The starting design is a nanobody that sits across the helices of a SnoaL-like domain-containing protein from Actinomycetes, with its CDR3 loop running alongside a neighbouring strand.

Target sequence: MSQQNIELVRGGYQSFANGDTESLMALFDEDIEWVQPGESAVSGTYRGKAELGEFLVALAAKEPTISPRRFLADGETVIVLSEATIGGETGHSAEVYTIRNGKTMRVQVYGDTAMMERQYGRKPVAATG

Starting nanobody: EVQLVESGGGLVQPGGSLRLSCAASGRLRNIFAMGWYRQAPGKGRELVAGILAGIGFAGYADSVKGRFTISRDNAKNTLYLQMNSLRPEDTAVYYCAFYKPREDGDEYRFYAYWGQGTLVTVSS

Numbered sequentially along each chain, the binder's Phe32 in CDR1 rests on target Phe16 and Thr21, while CDR2 gathers around target Met25. In CDR3, Tyr108 and Phe110 make backbone hydrogen bonds with target Ile66 and Pro64. All the structures and effects described here are predictions from a model, and none has been checked in the lab. Each round mutates the incumbent, the best design so far.

Round 1 tries Tyr108→Asn and Arg109→Gln. The tyrosine lies against target Tyr13, Phe16, Ala17 and Pro68, and the arginine against target Thr65. The modelled interaction gets much weaker. Gln109 still reaches Thr65, and Asn108 keeps the backbone bond and adds a hydrogen bond to the backbone of target Tyr13, but its packing shrinks to Ala17. Losing the broad aromatic ring is the likely cost.

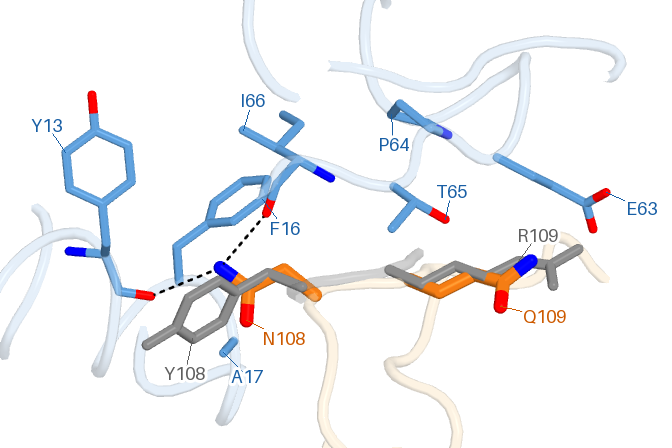
Tyr108→Asn and Arg109→Gln, with old side chains in gray, new ones in orange and target residues, including Tyr13, Phe16 and Thr65, in blue. Only one of the repeated predictions is pictured each time, with dashes for its possible hydrogen bonds; the text goes by what most predictions agree on, which may be fewer bonds.

Round 2 pairs Tyr108→Lys, in that same patch, with Tyr99→Gly, which removes a ring resting on target Ala60 and Ala61. The result is a far weaker modelled interaction. The nanobody cannot be placed reliably, so lost aromatic packing is only a plausible explanation.

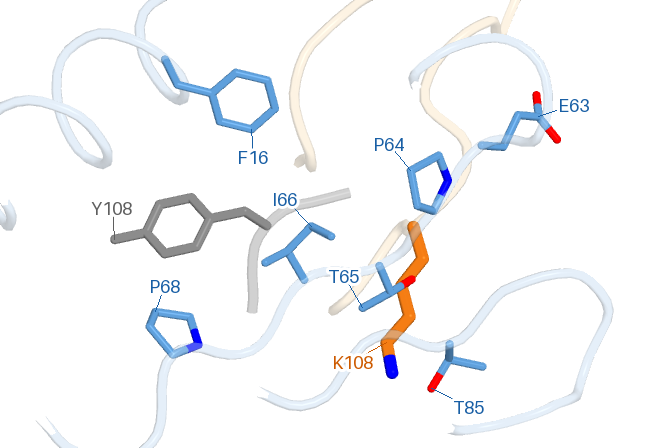
Tyr108→Lys, overlaid on the incumbent's pose, near target Phe16, Ile66 and Pro68.

Round 3 moves to CDR2 with Gly50→Leu, Leu52→Lys and Ile55→Arg. Gly50 grazes target Val57, Leu52 covers target Met25, Gly53 and Val57, and Ile55 meets target Thr21, Glu22 and Met25. The modelled interaction weakens sharply, and no dependable pose emerges. Charges may suit this largely nonpolar patch poorly, or the added leucine may crowd it.

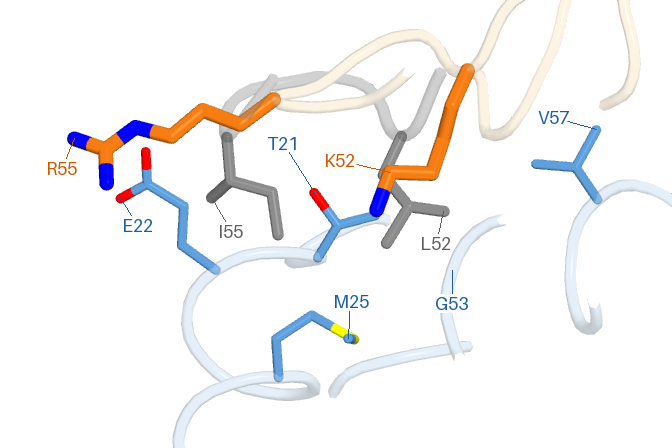
Leu52→Lys and Ile55→Arg beside target Thr21, Glu22, Met25 and Val57.

Round 4 combines Ala53→Ser, Ala58→Thr and Pro101→Val. The binder's Ala53 bonds through its backbone to target Thr21, its Ala58 has no steady partner, and Pro101 touches target Phe16 and Ala17. The modelled interaction gets stronger, making this the new incumbent. Ser53 and Val101 keep the old contacts, Thr58 brushes target Ala50 and Glu54, and binder Tyr60 gains a backbone hydrogen bond to that glutamate. A small reseating may be responsible, but no single mutation can be credited.

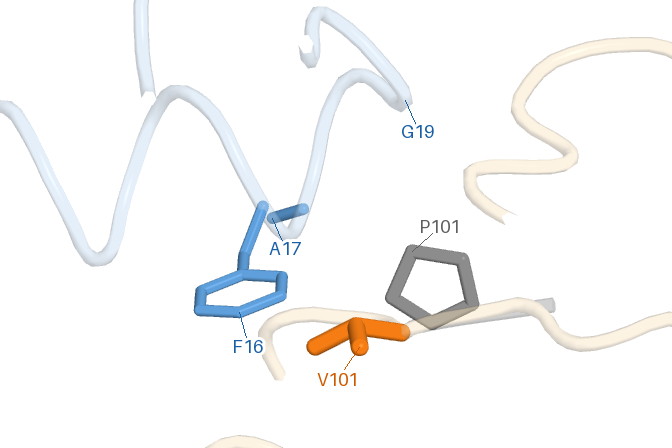
Pro101→Val next to target Phe16, Ala17 and Gly19.

Round 5 brings Gly54→Gln, Glu107→Thr and Phe110→Val. The glycine hardly reaches target Thr21, the glutamate leans on target Thr65, and the phenylalanine spans target Ala60, Glu63, Pro64 and Ile66. Together they strengthen the modelled interaction, and all three are carried forward. Gln54 lies against target Asp20 and Glu22 and hydrogen-bonds to the backbone of Thr21 and Glu22. Thr107 bonds to target Ser67, while Val110 touches target Phe16 and preserves the backbone bond to Pro64. The added hydrogen bonds probably contribute.

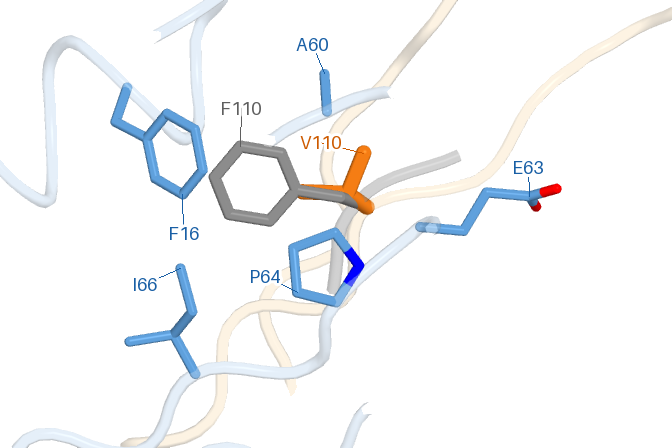
Phe110→Val among target Phe16, Ala60, Glu63, Pro64 and Ile66.

Round 6 revisits two of those hydrogen-bonding residues with Gln54→Ser and Thr107→Gln, and adds Asp106→Leu at a salt bridge to target Arg69. The modelled interaction comes out weaker. Gln107 still bonds to target Ser67, but the shorter Ser54 loses its bonds to the target backbone, and Leu106 cannot form a salt bridge. Either loss could matter.

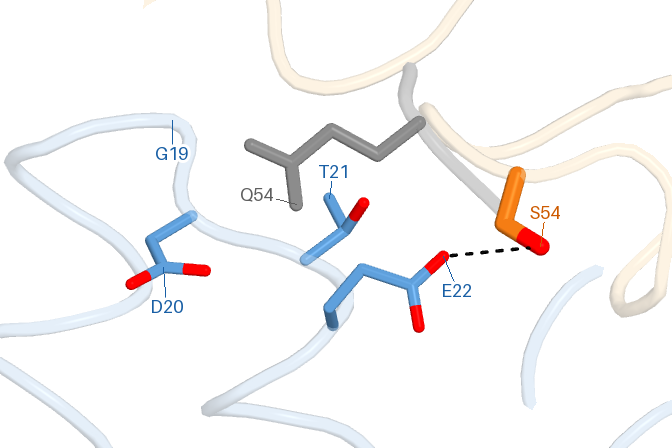
Gln54→Ser beside target Gly19, Asp20, Thr21 and Glu22.

In round 7, the mutations are Phe57→Tyr and Tyr99→Leu. Phe57 sits on target Met25, Lys49 and Ala50, and Tyr99 on target Ala60 and Ala61. A stronger modelled interaction makes this variant the incumbent. Tyr57 keeps the ring's contacts and extends to target Gly53. Leu99 holds only target Ala60, while the binder's framework Tyr37 gains a hydrogen bond to the backbone of target Ala61, perhaps because the smaller leucine leaves it room.

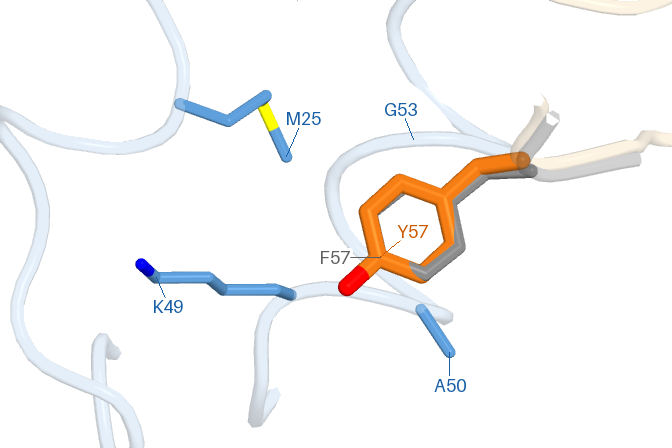
Phe57→Tyr with target Met25, Lys49, Ala50 and Gly53.

Round 8 replaces that ring through Tyr57→Arg, together with Gly50→Lys and Gly59→Thr. Both glycines skim target Val57, and Gly59 also skims target Glu54. The modelled interaction becomes much weaker, with no trustworthy pose to inspect. Larger residues may not fit where the glycines sit, and the arginine would bring a positive charge near target Lys49.

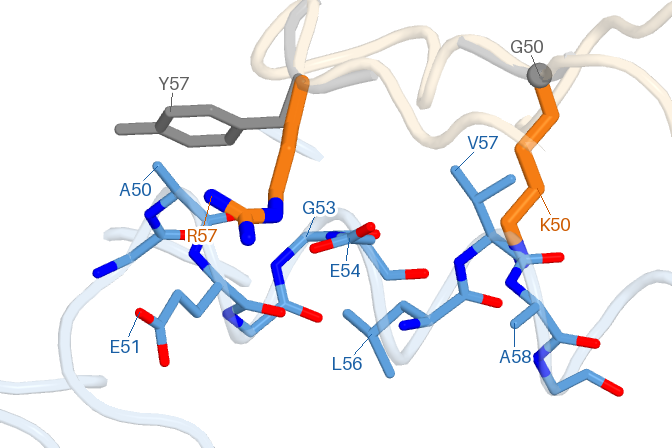
Tyr57→Arg and Gly50→Lys, overlaid on the incumbent's pose, near target Lys49, Glu54 and Val57.

Round 9 tests Ile31→Val, Leu52→Phe and Asp106→Thr. In the incumbent, Ile31 just reaches target Gly19, Leu52 contacts target Thr21 and Val57, and Asp106 pairs with target Arg69. This set greatly weakens the modelled interaction. Phe52 adds target Met25, Gly53 and Leu56, but binder Phe32 and Ser53 lose their hold on target Thr21, and the salt bridge goes. The rigid ring may be displacing its neighbours.

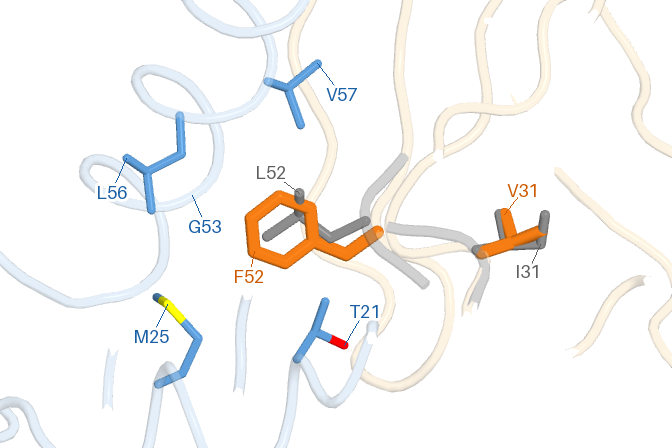
Leu52→Phe and Ile31→Val, shown with target Thr21, Met25, Leu56 and Val57.

Round 10 makes Ile31→Gln, Gly59→Lys and Val101→Leu. Ile31 lightly touches target Gly19, as Gly59 does target Glu54 and Val57, while Val101 rests on target Phe16 and Ala17. The modelled interaction is far weaker. Gln31 and Leu101 keep the same partners and Lys59 presses closer to its own, yet binder Phe32 slips off target Gly19 and Thr21, and binder Tyr37 loses its hydrogen bond. Extra bulk may shift the nanobody, though the contacts identify no clear culprit.

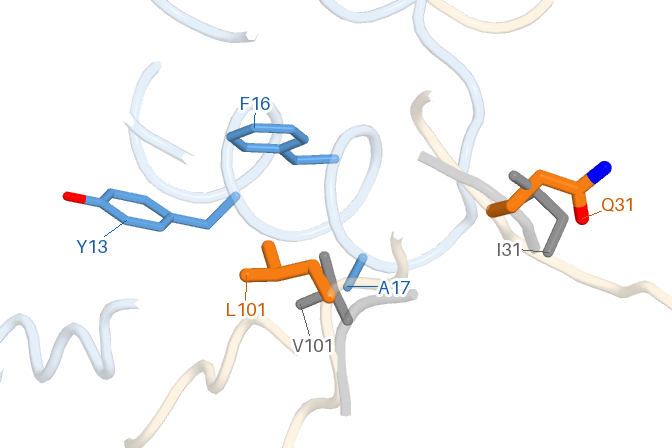
Val101→Leu and Ile31→Gln, shown with target Tyr13, Phe16 and Ala17.

Round 11 introduces Leu52→Met, at the contact with target Thr21 and Val57, and Arg109→Lys, at the contact with target Thr65. The modelled interaction is essentially unchanged, so the incumbent stays. Lys109 only grazes the target. Met52 reaches the same residues that phenylalanine did, but its neighbours keep their grip on target Thr21, suggesting that a flexible chain fits here more easily than a ring.

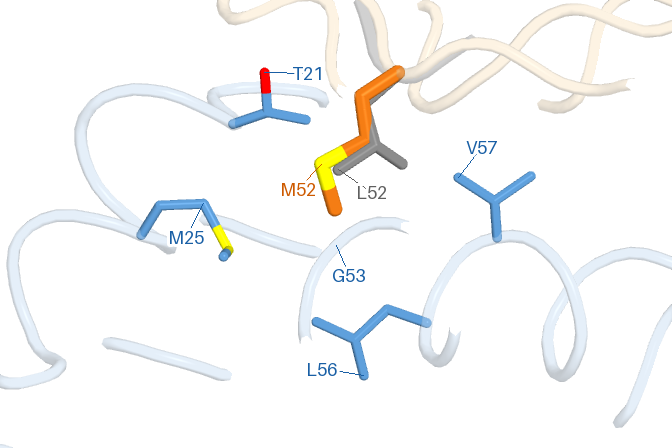
Leu52→Met among target Thr21, Met25, Gly53, Leu56 and Val57.

Round 12 applies Leu52→Glu, Tyr57→His and Tyr111→Ser. Leu52 lies between target Thr21 and Val57, Tyr57 covers the patch around target Met25 and Ala50, and Tyr111 brushes target Glu63. A much weaker modelled interaction follows. Glu52 hydrogen-bonds to target Thr21 but gives up Val57, His57 retains only target Lys49, and Ser111 remains marginal. The new polar contacts apparently cannot repay the lost hydrophobic packing.

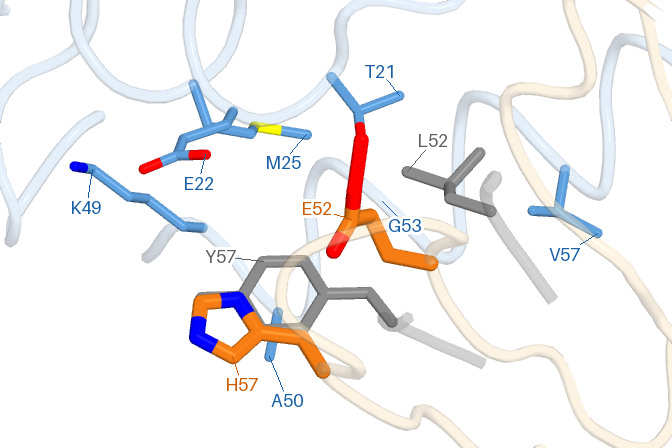
Tyr57→His and Leu52→Glu near target Thr21, Met25, Lys49 and Val57.

Round 13 changes three CDR3 neighbours: Asp106→Glu, Thr107→Gln and Tyr108→Thr. The old residues supply, respectively, the salt bridge to target Arg69, the bond to target Ser67 and the ring between target Tyr13 and Pro68. The modelled interaction weakens greatly. Gln107 keeps its bond, but Glu106 misses the bridge despite its charge. Thr108 still touches target Phe16 and Ala17 but loses Tyr13 and Pro68, which again suggests that this site needs a large side chain.

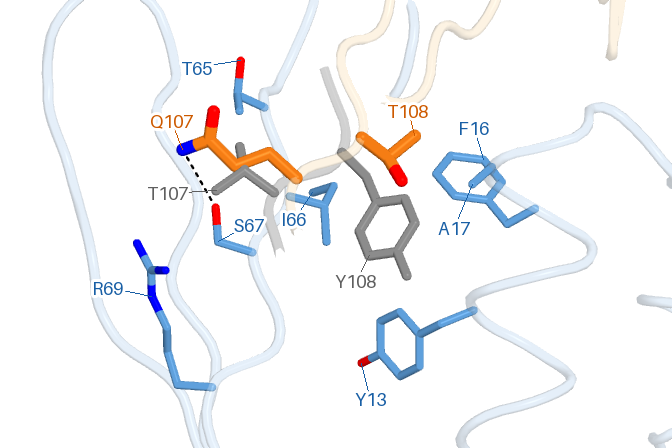
Tyr108→Thr and Thr107→Gln with target Tyr13, Phe16, Ala17 and Ser67.

Round 14 consists of Ile31→Val, Ser53→Asp and Tyr108→Ser. Ile31 sits at the edge of target Gly19, Ser53 hydrogen-bonds to target Gly19 and Thr21, and Tyr108 fills its usual patch. The modelled interaction ends up far weaker. Val31 has no steady contact, Asp53 drops the bond to Gly19, and Ser108 falls short of target Tyr13 and Pro68. The missing ring is a likely cause, although it is not tested alone.

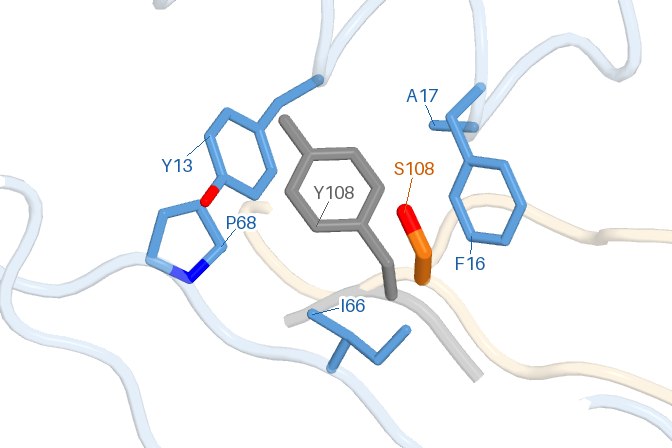
Tyr108→Ser beside target Tyr13, Phe16, Ala17, Ile66 and Pro68.

Round 15 tries Ser53→Ala, Ile55→Thr and Asp106→Gly. Ser53 bonds to the backbone of target Gly19, Ile55 lies on target Thr21, Glu22 and Met25, and Asp106 pairs with target Arg69. The modelled interaction holds about level, and the incumbent is retained. Thr55 preserves the packing and adds a hydrogen bond to target Thr21, while the Gly19 bond and the salt bridge disappear. Those two either matter little or are offset by the new bond.

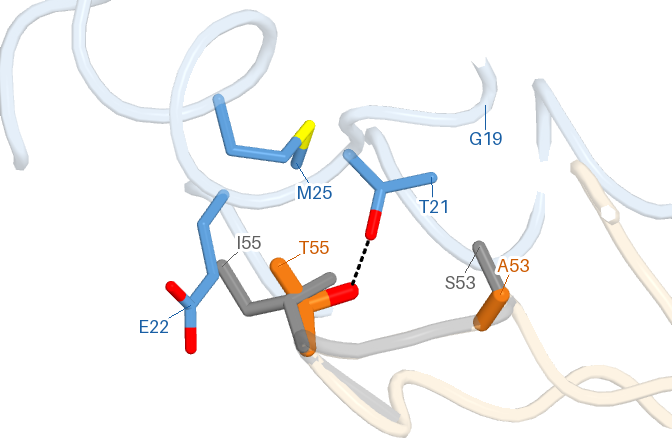
Ile55→Thr and Ser53→Ala next to target Gly19, Thr21, Glu22 and Met25.

Round 16 combines Gly50→Glu, Asp106→Asn and Tyr111→His. Gly50 and Tyr111 make glancing contact with target Val57 and Glu63 respectively, and Asp106 holds its salt bridge. The modelled interaction gets weaker. His111 stays peripheral, Asn106 loses the bridge, and Glu50 pushes against target Val57 and the like-charged Glu54, while binder Tyr37 leaves target Ala61. Repulsion and crowding are plausible causes.

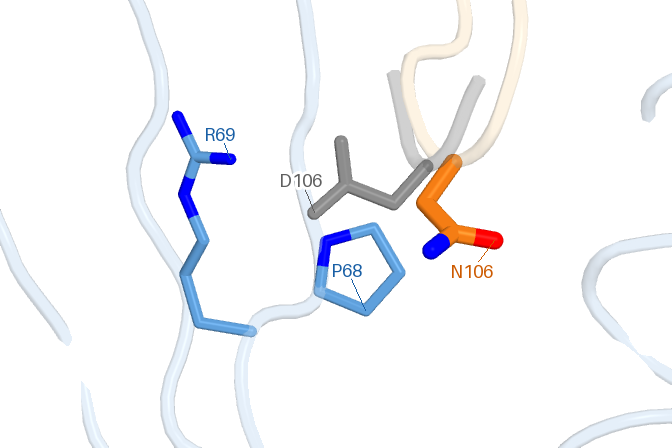
Asp106→Asn near target Pro68 and Arg69.

The best design is therefore the incumbent from round 7, with a confidently predicted interface and a much stronger modelled interaction than the start. It carries Ala53→Ser, Gly54→Gln, Phe57→Tyr, Ala58→Thr, Tyr99→Leu, Pro101→Val, Glu107→Thr and Phe110→Val.

Final nanobody: EVQLVESGGGLVQPGGSLRLSCAASGRLRNIFAMGWYRQAPGKGRELVAGILSQIGYTGYADSVKGRFTISRDNAKNTLYLQMNSLRPEDTAVYYCAFLKVREDGDTYRVYAYWGQGTLVTVSS

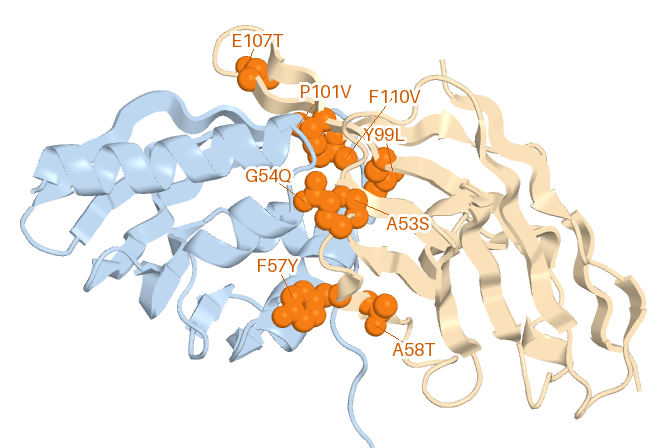
The final complex, with the target in pale blue, the binder in pale orange and side chains that differ from the start as orange spheres.

Against this target, the predictions favor aromatic residues at two binder positions: Tyr108 over target Tyr13, Phe16, Ala17 and Pro68, and Tyr57 over target Met25, Lys49, Ala50 and Gly53. Position 52 suits a flexible hydrophobic chain such as leucine or methionine, and modest aliphatic residues suffice at 99, 101 and 110. Binder Phe32, Tyr37 and Leu47, never mutated, also pack against the helices.

Around this packing, the favored design places hydrogen bonds: Gln54 to the backbone of target Thr21 and Glu22, Thr107 to target Ser67, and the CDR3 backbone to target Pro64 and Ile66. The salt bridge from binder Asp106 appears dispensable in at least one setting.

Because the mutations come in groups, these preferences remain inferences. With that caution, the predictions argue against small or charged replacements for Tyr108, arginine or histidine at binder position 57, a charge or rigid ring at 52, and added bulk at binder Gly50 and Gly59, including an acidic side chain facing target Glu54.